Designing a minibinder for a CENP-V/GFA domain-containing protein

The target is a CENP-V/GFA domain-containing protein from Paracoccaceae, possibly a single domain of it.

Target sequence: MTRITCPCGRTALDLTGPPILAATCHCTSCRTAAGQLAALPGALPVTDANGGTPYVLWRKDRAAVTRGAEGLREHKLTAKGSRRAVASCCNAPMYLEFKGGHWLSLYAARFDPPPPMQTRTMLMDAPPGSVPEDGIPGARRQSFGFMTKLLGAWAATGFRFFKMAPMPPLEEPR

Starting binder, 65 residues: MKKLTPFQRKVLKAALENYKQQGEPLIAYIAVRVILGADIDDPKSYDEFKKIMDEIADELLEKLA

Co-folded model of the target and the binder:
């Protein structure tokens, strides 16, 4: 069992089984959200040196908020899009959740230590020259290996749908 | 449609049915790319991505029936 926490320890998730994979996303949405979240009081950045956001993908049926659920707040870029759970005690993002997905994208910054990234995704959105060749395989969108692992994890759930608990909206930074 | 294993058919059908039920195109797009090897155009936005999936999902589900 693996536990991840916000920086002050008031919010925690317990994780069982292995991760699906570790990937750094360079999409425009992840970059925009990272900037908005970094503007919150006391927030620590969640991006790497290249502007990507490192995530550890985990099955939703293997992840549970076990401490501080009452402090989680929802951050959304659009009314109908994905949502980010933010621990309001530290203004620390905990996970990104896609509607209808079987996985959470857990912020790698919450892990101690953060795991190494296996791939970069959505390089088509990365600013030109922002991602030098550094030995980590990158893809314009998602690599075949990324997609295969994600589908395999879904099959392992029995093709089930999962949704994390609702949470109040996060107050926007000024 | 190309010859698919029973597992590939099960995964693809489940992914397309999920799209029809939930409206979120990501897992269906991934399944189509992985299983069918389809070179779906690279969409420039979420709305374009959803439009592509709306156009092909019913046809593919019919062929999988």
């Amino acid at each position: 069992m693996t536990r991840i926490t916000c920086p002050c320890g008031r919010t925690a998730l317990d994780l069982t089984g292995p991760p699906i994979l570790a990937a750094t996303c360079h999409c425009t949405s992840c970059r925009t959200a990272a900037g908005q979240l970094a503007a919150l009081p006391g927030a620590l950045p969640v991006t790497d040196a290249n502007g990507g956001t490192p995530y550890v993908l985990w099955r939703k049926d293997r992840a549970a908020v076990t401490r501080g659920a009452e402090g989680l707040r929802e951050h959304k870029l659009t009314a109908k899009g994905s949502r980010r759970a933010v621990a309001s005690c530290c203004n620390a993002p905990m996970y990104l959740e896609f509607k209808g997905g079987h996985w959470l994208s857990l912020y790698a910054a919450r892990f101690d230590p953060p795991p190494p990234m296996q791939t970069r995704t959505m390089l088509m959105d990365a600013p030109p020259g922002s991602v030098p060749e550094d030995g980590i395989p990158g893809a314009r969108r998602q690599s075949f290996g990324f997609m295969t692992k994600l589908l395999g994890a879904w099959a392992a759930t029995g093709f089930r749908f999962f949704k994390m608990a609702p949470m109040p909206p996060l107050e926007e930074p000024r | 449609m190309k010859k698919l294993t029973p597992f590939q058919r099960k995964v693809l059908k489940a992914a397309l049915e999920n799209y029809k039920q939930q409206g979120e195109p990501l897992i269906a797009y991934i399944a189509v790319r992985v299983i069918l090897g389809a070179d779906i155009d690279d969409p420039k936005s979420y709305d374009e991505f959803k439009k592509i999936m709306d156009e092909i999902a019913d046809e593919l589900l019919e062929k999988l029936a």

The site centers on a hydrophobic helical stretch of the target bearing F144, M147, L151 and W154. Around it lie W103 on a strand and K99, R141, F159 and F161 in loops. Below, residues numbered up to 65 are the binder's, and higher numbers are the target's. All structures and effects on binding come from computation, not from measurement. Each mutant is built from, and compared with, the best design so far, called the baseline.

What does F7I+Q21S+D42Q do? In helix 1, F7 touches target A155 and Q21 has no steady partner, while loop residue D42 forms a salt bridge with target R141.

Prediction: Computed binding is about unchanged, and the baseline stays. The A155 contact and the salt bridge disappear, and S21 only grazes F161, suggesting that neither lost interaction is essential.

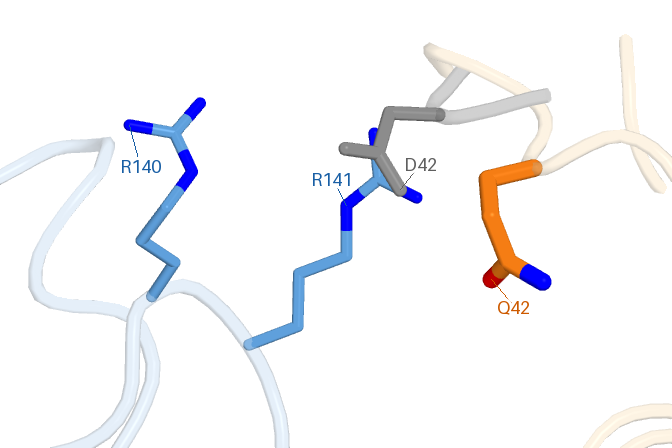
D42Q near target R140 and R141, with the old side chain gray, the new one orange and target residues blue. Dashes in these pictures mark polar contacts in a single prediction; the text counts only contacts that most of the models share.

How does I30M fare? I30, in helix 2, rests against target M147 and L151.

Prediction: It ranks better and becomes the baseline. M30 keeps both contacts and adds L150, while target F161 trades binder Q22 for I27. The longer, flexible side chain probably reaches further into the hydrophobic patch.

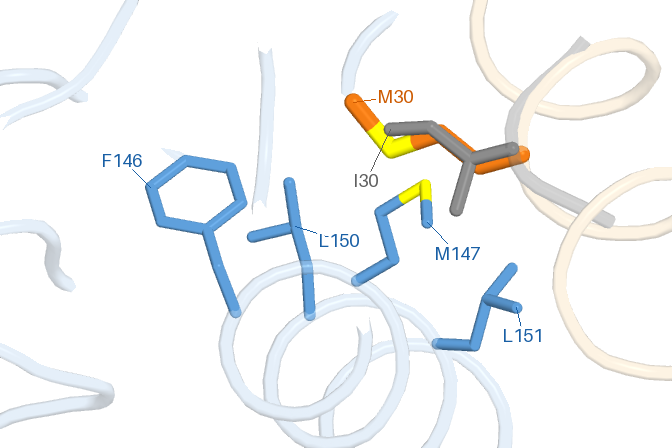
I30M beside target F146, M147, L150 and L151.

What follows from Q22H+E24Y+I27N? Q22 in helix 1 and E24 in the next loop just brush target G100 and K99, respectively. I27 in helix 2 contacts W154 and F161.

Prediction: Computed binding goes up, and all three substitutions are kept. H22 meets F161, Y24 lies against K99, G100 and F161, and N27 retains W154. The two rings plausibly cover the target loops better, though no substitution can be credited alone.

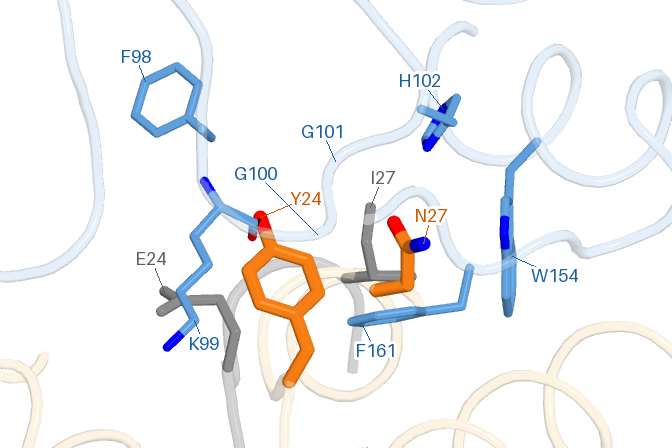
I27N and E24Y with target K99, G100, H102, W154 and F161.

What about N27L+R33E+Y46Q? N27 touches target W154, R33 in helix 2 touches M147 near the like-charged R141, and Y46 in helix 3 touches K80.

Prediction: The mutant comes out far behind and is dropped. It cannot be placed reliably on the target, so contacts offer no explanation.

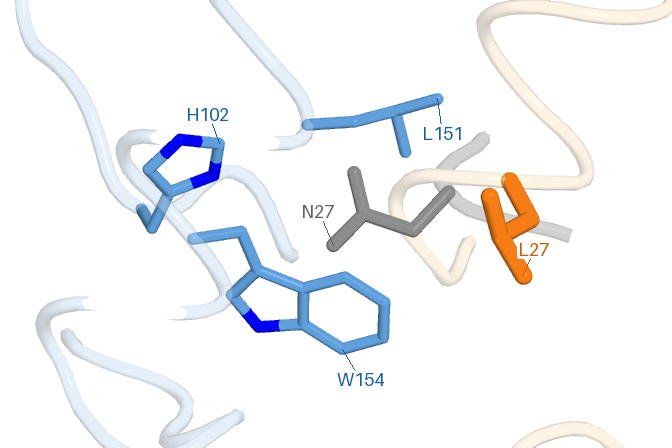
N27L with target H102, L151 and W154.

How does L26M+M30W+R33K, all in helix 2, compare? L26 contacts target W103, M30 contacts M147, L150 and L151, and R33 lies against M147.

Prediction: Predicted affinity rises, making this the baseline. W30 adds W103 and F146 to the methionine's partners, M26 adds F98, and K33 keeps M147 without the close approach to R141. The D42 salt bridge is lost. The broad indole may fill the patch more fully, although reduced repulsion could also contribute.

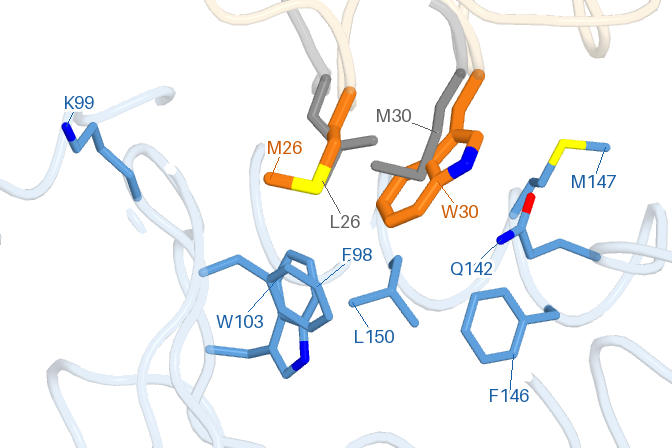
M30W and L26M among target F98, W103, F146, M147 and L150.

What is the effect of Y24M? The loop tyrosine currently touches target K99 and F161.

Prediction: It is computed to be strongly unfavorable, so Y24 stays. No dependable binding geometry emerges. Hydrophobicity alone seems insufficient here, and the flat ring or its hydroxyl may matter.

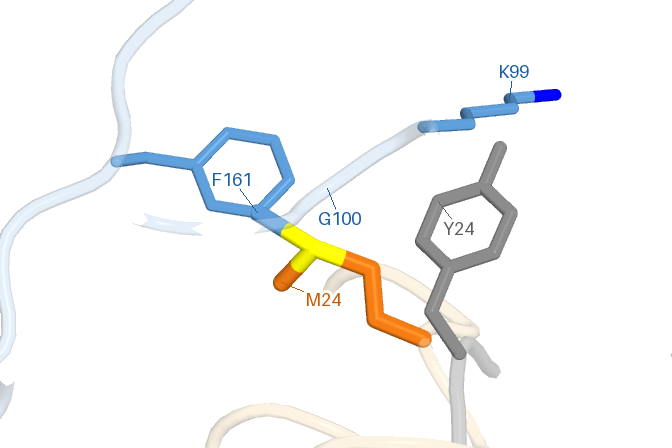
Y24M beside target K99, G100 and F161.

Where does Y24H+Y29F+K33R rank? Y24 contacts target K99 and F161, Y29 in helix 2 grazes R141, and K33 contacts M147.

Prediction: It ranks far worse and is discarded. Its placement is uncertain. Losing Y24 is a reasonable suspect given Y24M, but the substitutions are not separated.

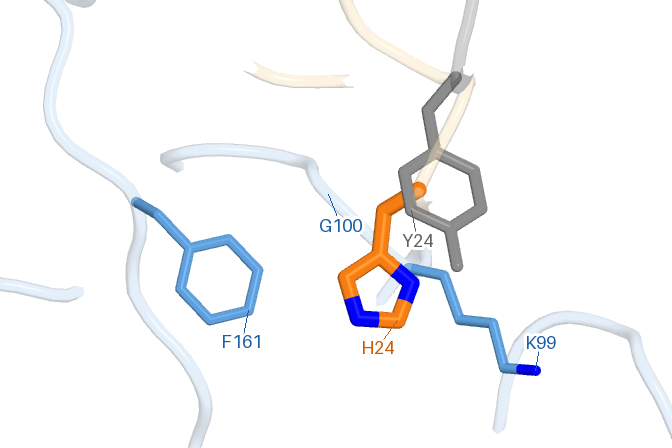
Y24H beside target K99, G100 and F161.

What happens with N18E+H22F+Y24E? N18 in helix 1 touches target W154, H22 touches F161, and Y24 spans K99 and F161.

Prediction: Computed binding goes down sharply, and the baseline holds. E18 and F22 keep their predecessors' partners, but E24 retains only K99. Losing the ring against F161, or putting a charge beside W154, may be responsible.

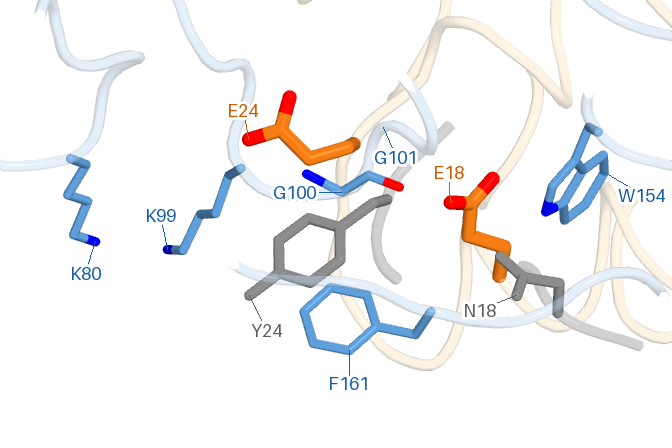
Y24E and N18E with target K99, G100, W154 and F161.

Does N27D change anything? The asparagine sits against target W154.

Prediction: Predicted affinity falls steeply, and N27 is retained. The modelled complex is unreliable. Aspartate is nearly the same size, so the likely cost is a charge beside hydrophobic residues or the loss of the amide's hydrogen-bond donor.

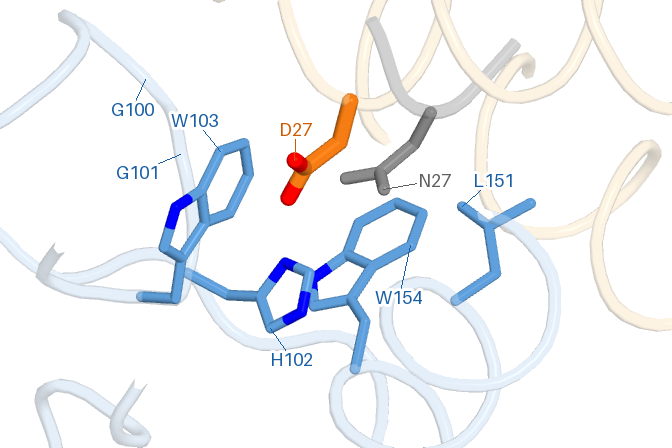
N27D among target H102, W103, L151 and W154.

How does N27V+W30H+V34F fare? N27 touches target W154, W30 covers the patch from W103 to L151, and V34 in helix 2 meets F144, M147 and L151.

Prediction: This mutant ranks far worse and is set aside. It has no well-defined position on the target. A smaller, more polar ring at 30 could weaken packing, but either other substitution could also hurt.

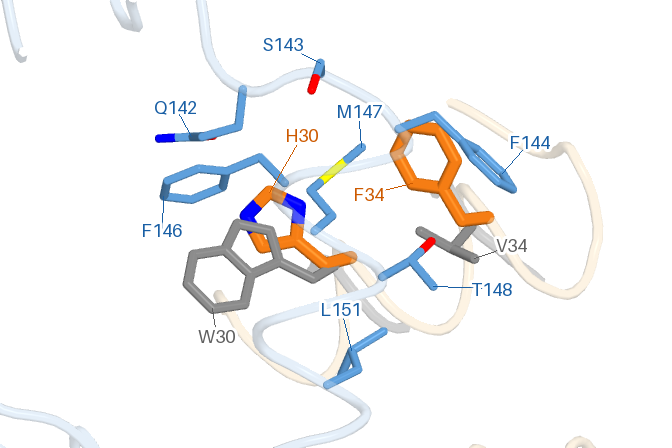
W30H and V34F, overlaid on the earlier design's pose, near target F144, F146, M147 and L151.

What does A14L+A31V+V34Y do? A14 in helix 1 touches target F159, A31 in helix 2 touches L151, and V34 touches F144, M147 and L151.

Prediction: The combination is computed to be highly unfavorable and is not kept. No trustworthy arrangement is found. All three side chains grow, so crowding is plausible.

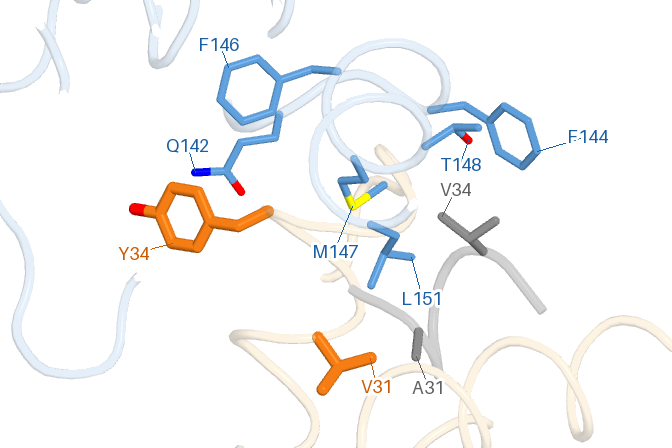
V34Y and A31V, overlaid on the earlier design's pose, near target F144, M147, T148 and L151.

And N18R+H22Y+M26I? N18 lies against target W154, H22 against F161, and M26 against F98 and W103.

Prediction: It comes out far behind, leaving the baseline in place. The structure is too uncertain to show which substitution is responsible.

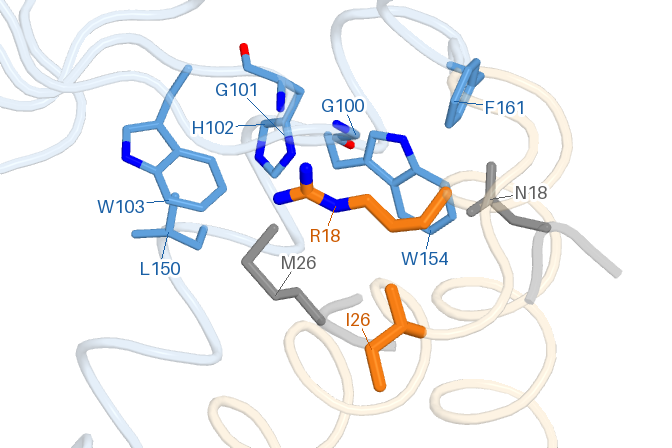
M26I and N18R, overlaid on the earlier design's pose, near target W103, W154 and F161.

What is the effect of A14I alone? The alanine's methyl group meets target F159.

Prediction: Computed binding goes down a long way, so A14 stays. I14 still touches F159, but binder K10 no longer does. New contacts elsewhere, including a hydrogen bond from N27 to target H102, do not compensate. The branched side chain may disturb how helix 1 sits.

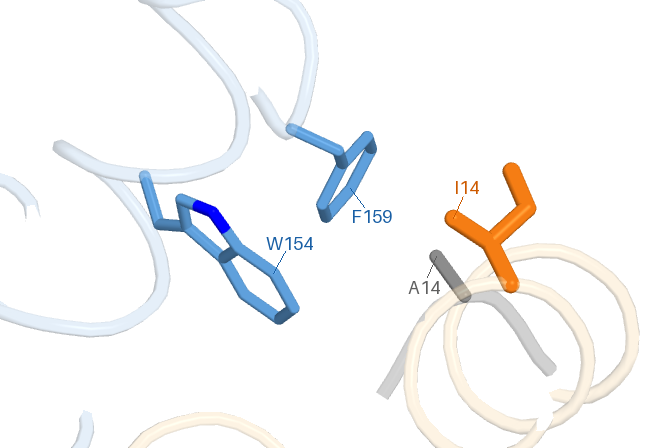
A14I beside target W154 and F159.

How does A14Y+A15L+N18I compare? Along helix 1, A14 contacts target F159, while A15 and N18 contact W154.

Prediction: Predicted affinity falls greatly, and the mutant is dropped. Its binding mode is unresolved. This helix face may lie too close to the target's rings to accept more bulk.

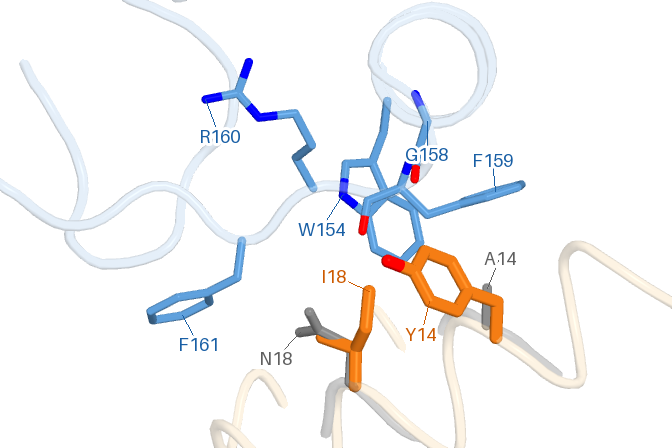
A14Y and N18I, overlaid on the earlier design's pose, near target W154, F159 and F161.

What about A14T, which replaces the alanine touching target F159 with a small polar residue?

Prediction: It ranks far worse, and alanine remains. T14 keeps F159, while M26 loses target F98 and D42 gains R141, shifts that hardly explain so large an effect. Threonine and isoleucine both branch near the backbone and favor helices less than alanine, which may account for both results.

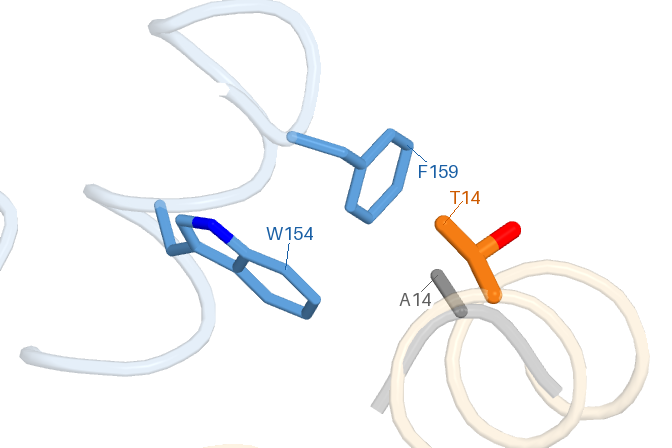
A14T beside target W154 and F159.

What follows from P43Y? In the baseline, this loop proline has no steady contact with the target.

Prediction: The mutant comes out ahead and becomes the baseline. Y43 hydrogen-bonds to target R141, which binder D41 now also contacts. Y24 regains G100, and N27 reaches L151. Tyrosine probably supplies a polar anchor, and removing proline may let the loop adjust.

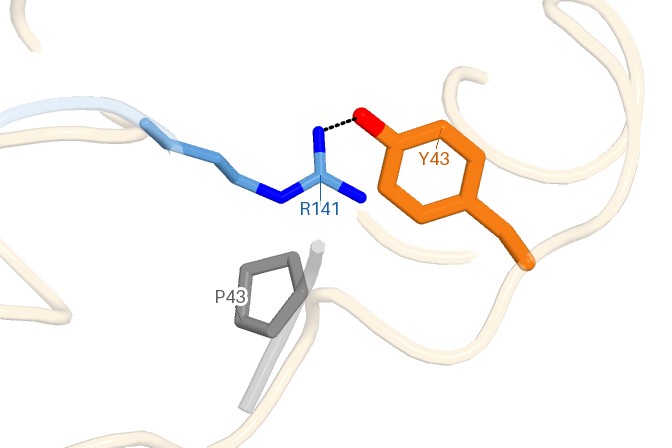
P43Y near target R141, with the old binder overlaid on the new pose.

The best design overall is this one, Q22H+E24Y+L26M+I27N+I30W+R33K+P43Y relative to the start. It ranks far better than the starting binder, and its interface is predicted with confidence.

Final sequence: MKKLTPFQRKVLKAALENYKQHGYPMNAYWAVKVILGADIDDYKSYDEFKKIMDEIADELLEKLA

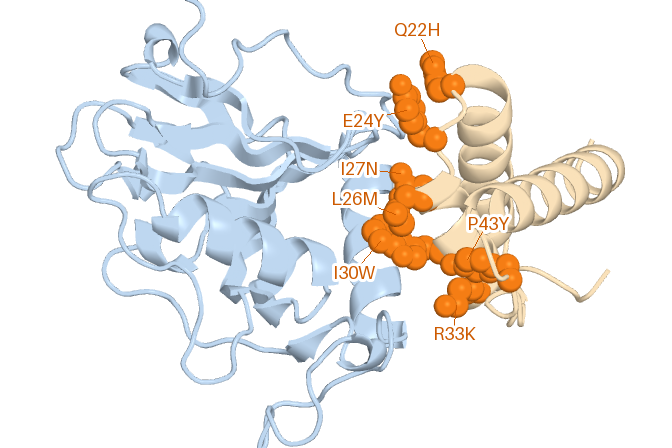
The final complex, with the target pale blue, the binder pale orange and side chains that differ from the start as orange spheres.

The predictions favor a large hydrophobic side chain at binder position 30. Methionine improves on isoleucine, and the final tryptophan covers target W103, F146, M147, L150 and L151 while hydrogen-bonding to Q142. Beside it, A31, K33 and V34 line the target helix. The predictions also favor tyrosine at 24 against K99 and F161, with H22 nearby, and neutral asparagine over aspartate at 27 beside W154. Helix 1 does best with alanine at 14 facing F159, accompanied by A15 and N18 against W154. At the edge, Y43 offers target R141 a hydrogen bond and D41 offers a salt bridge.

The clearest things to avoid are larger, branched residues at 14, a negative charge at 27 and replacement of Y24. Extra bulk at 15, 31 and 34 also looks unfavorable in the predictions, though that evidence comes only from combined substitutions.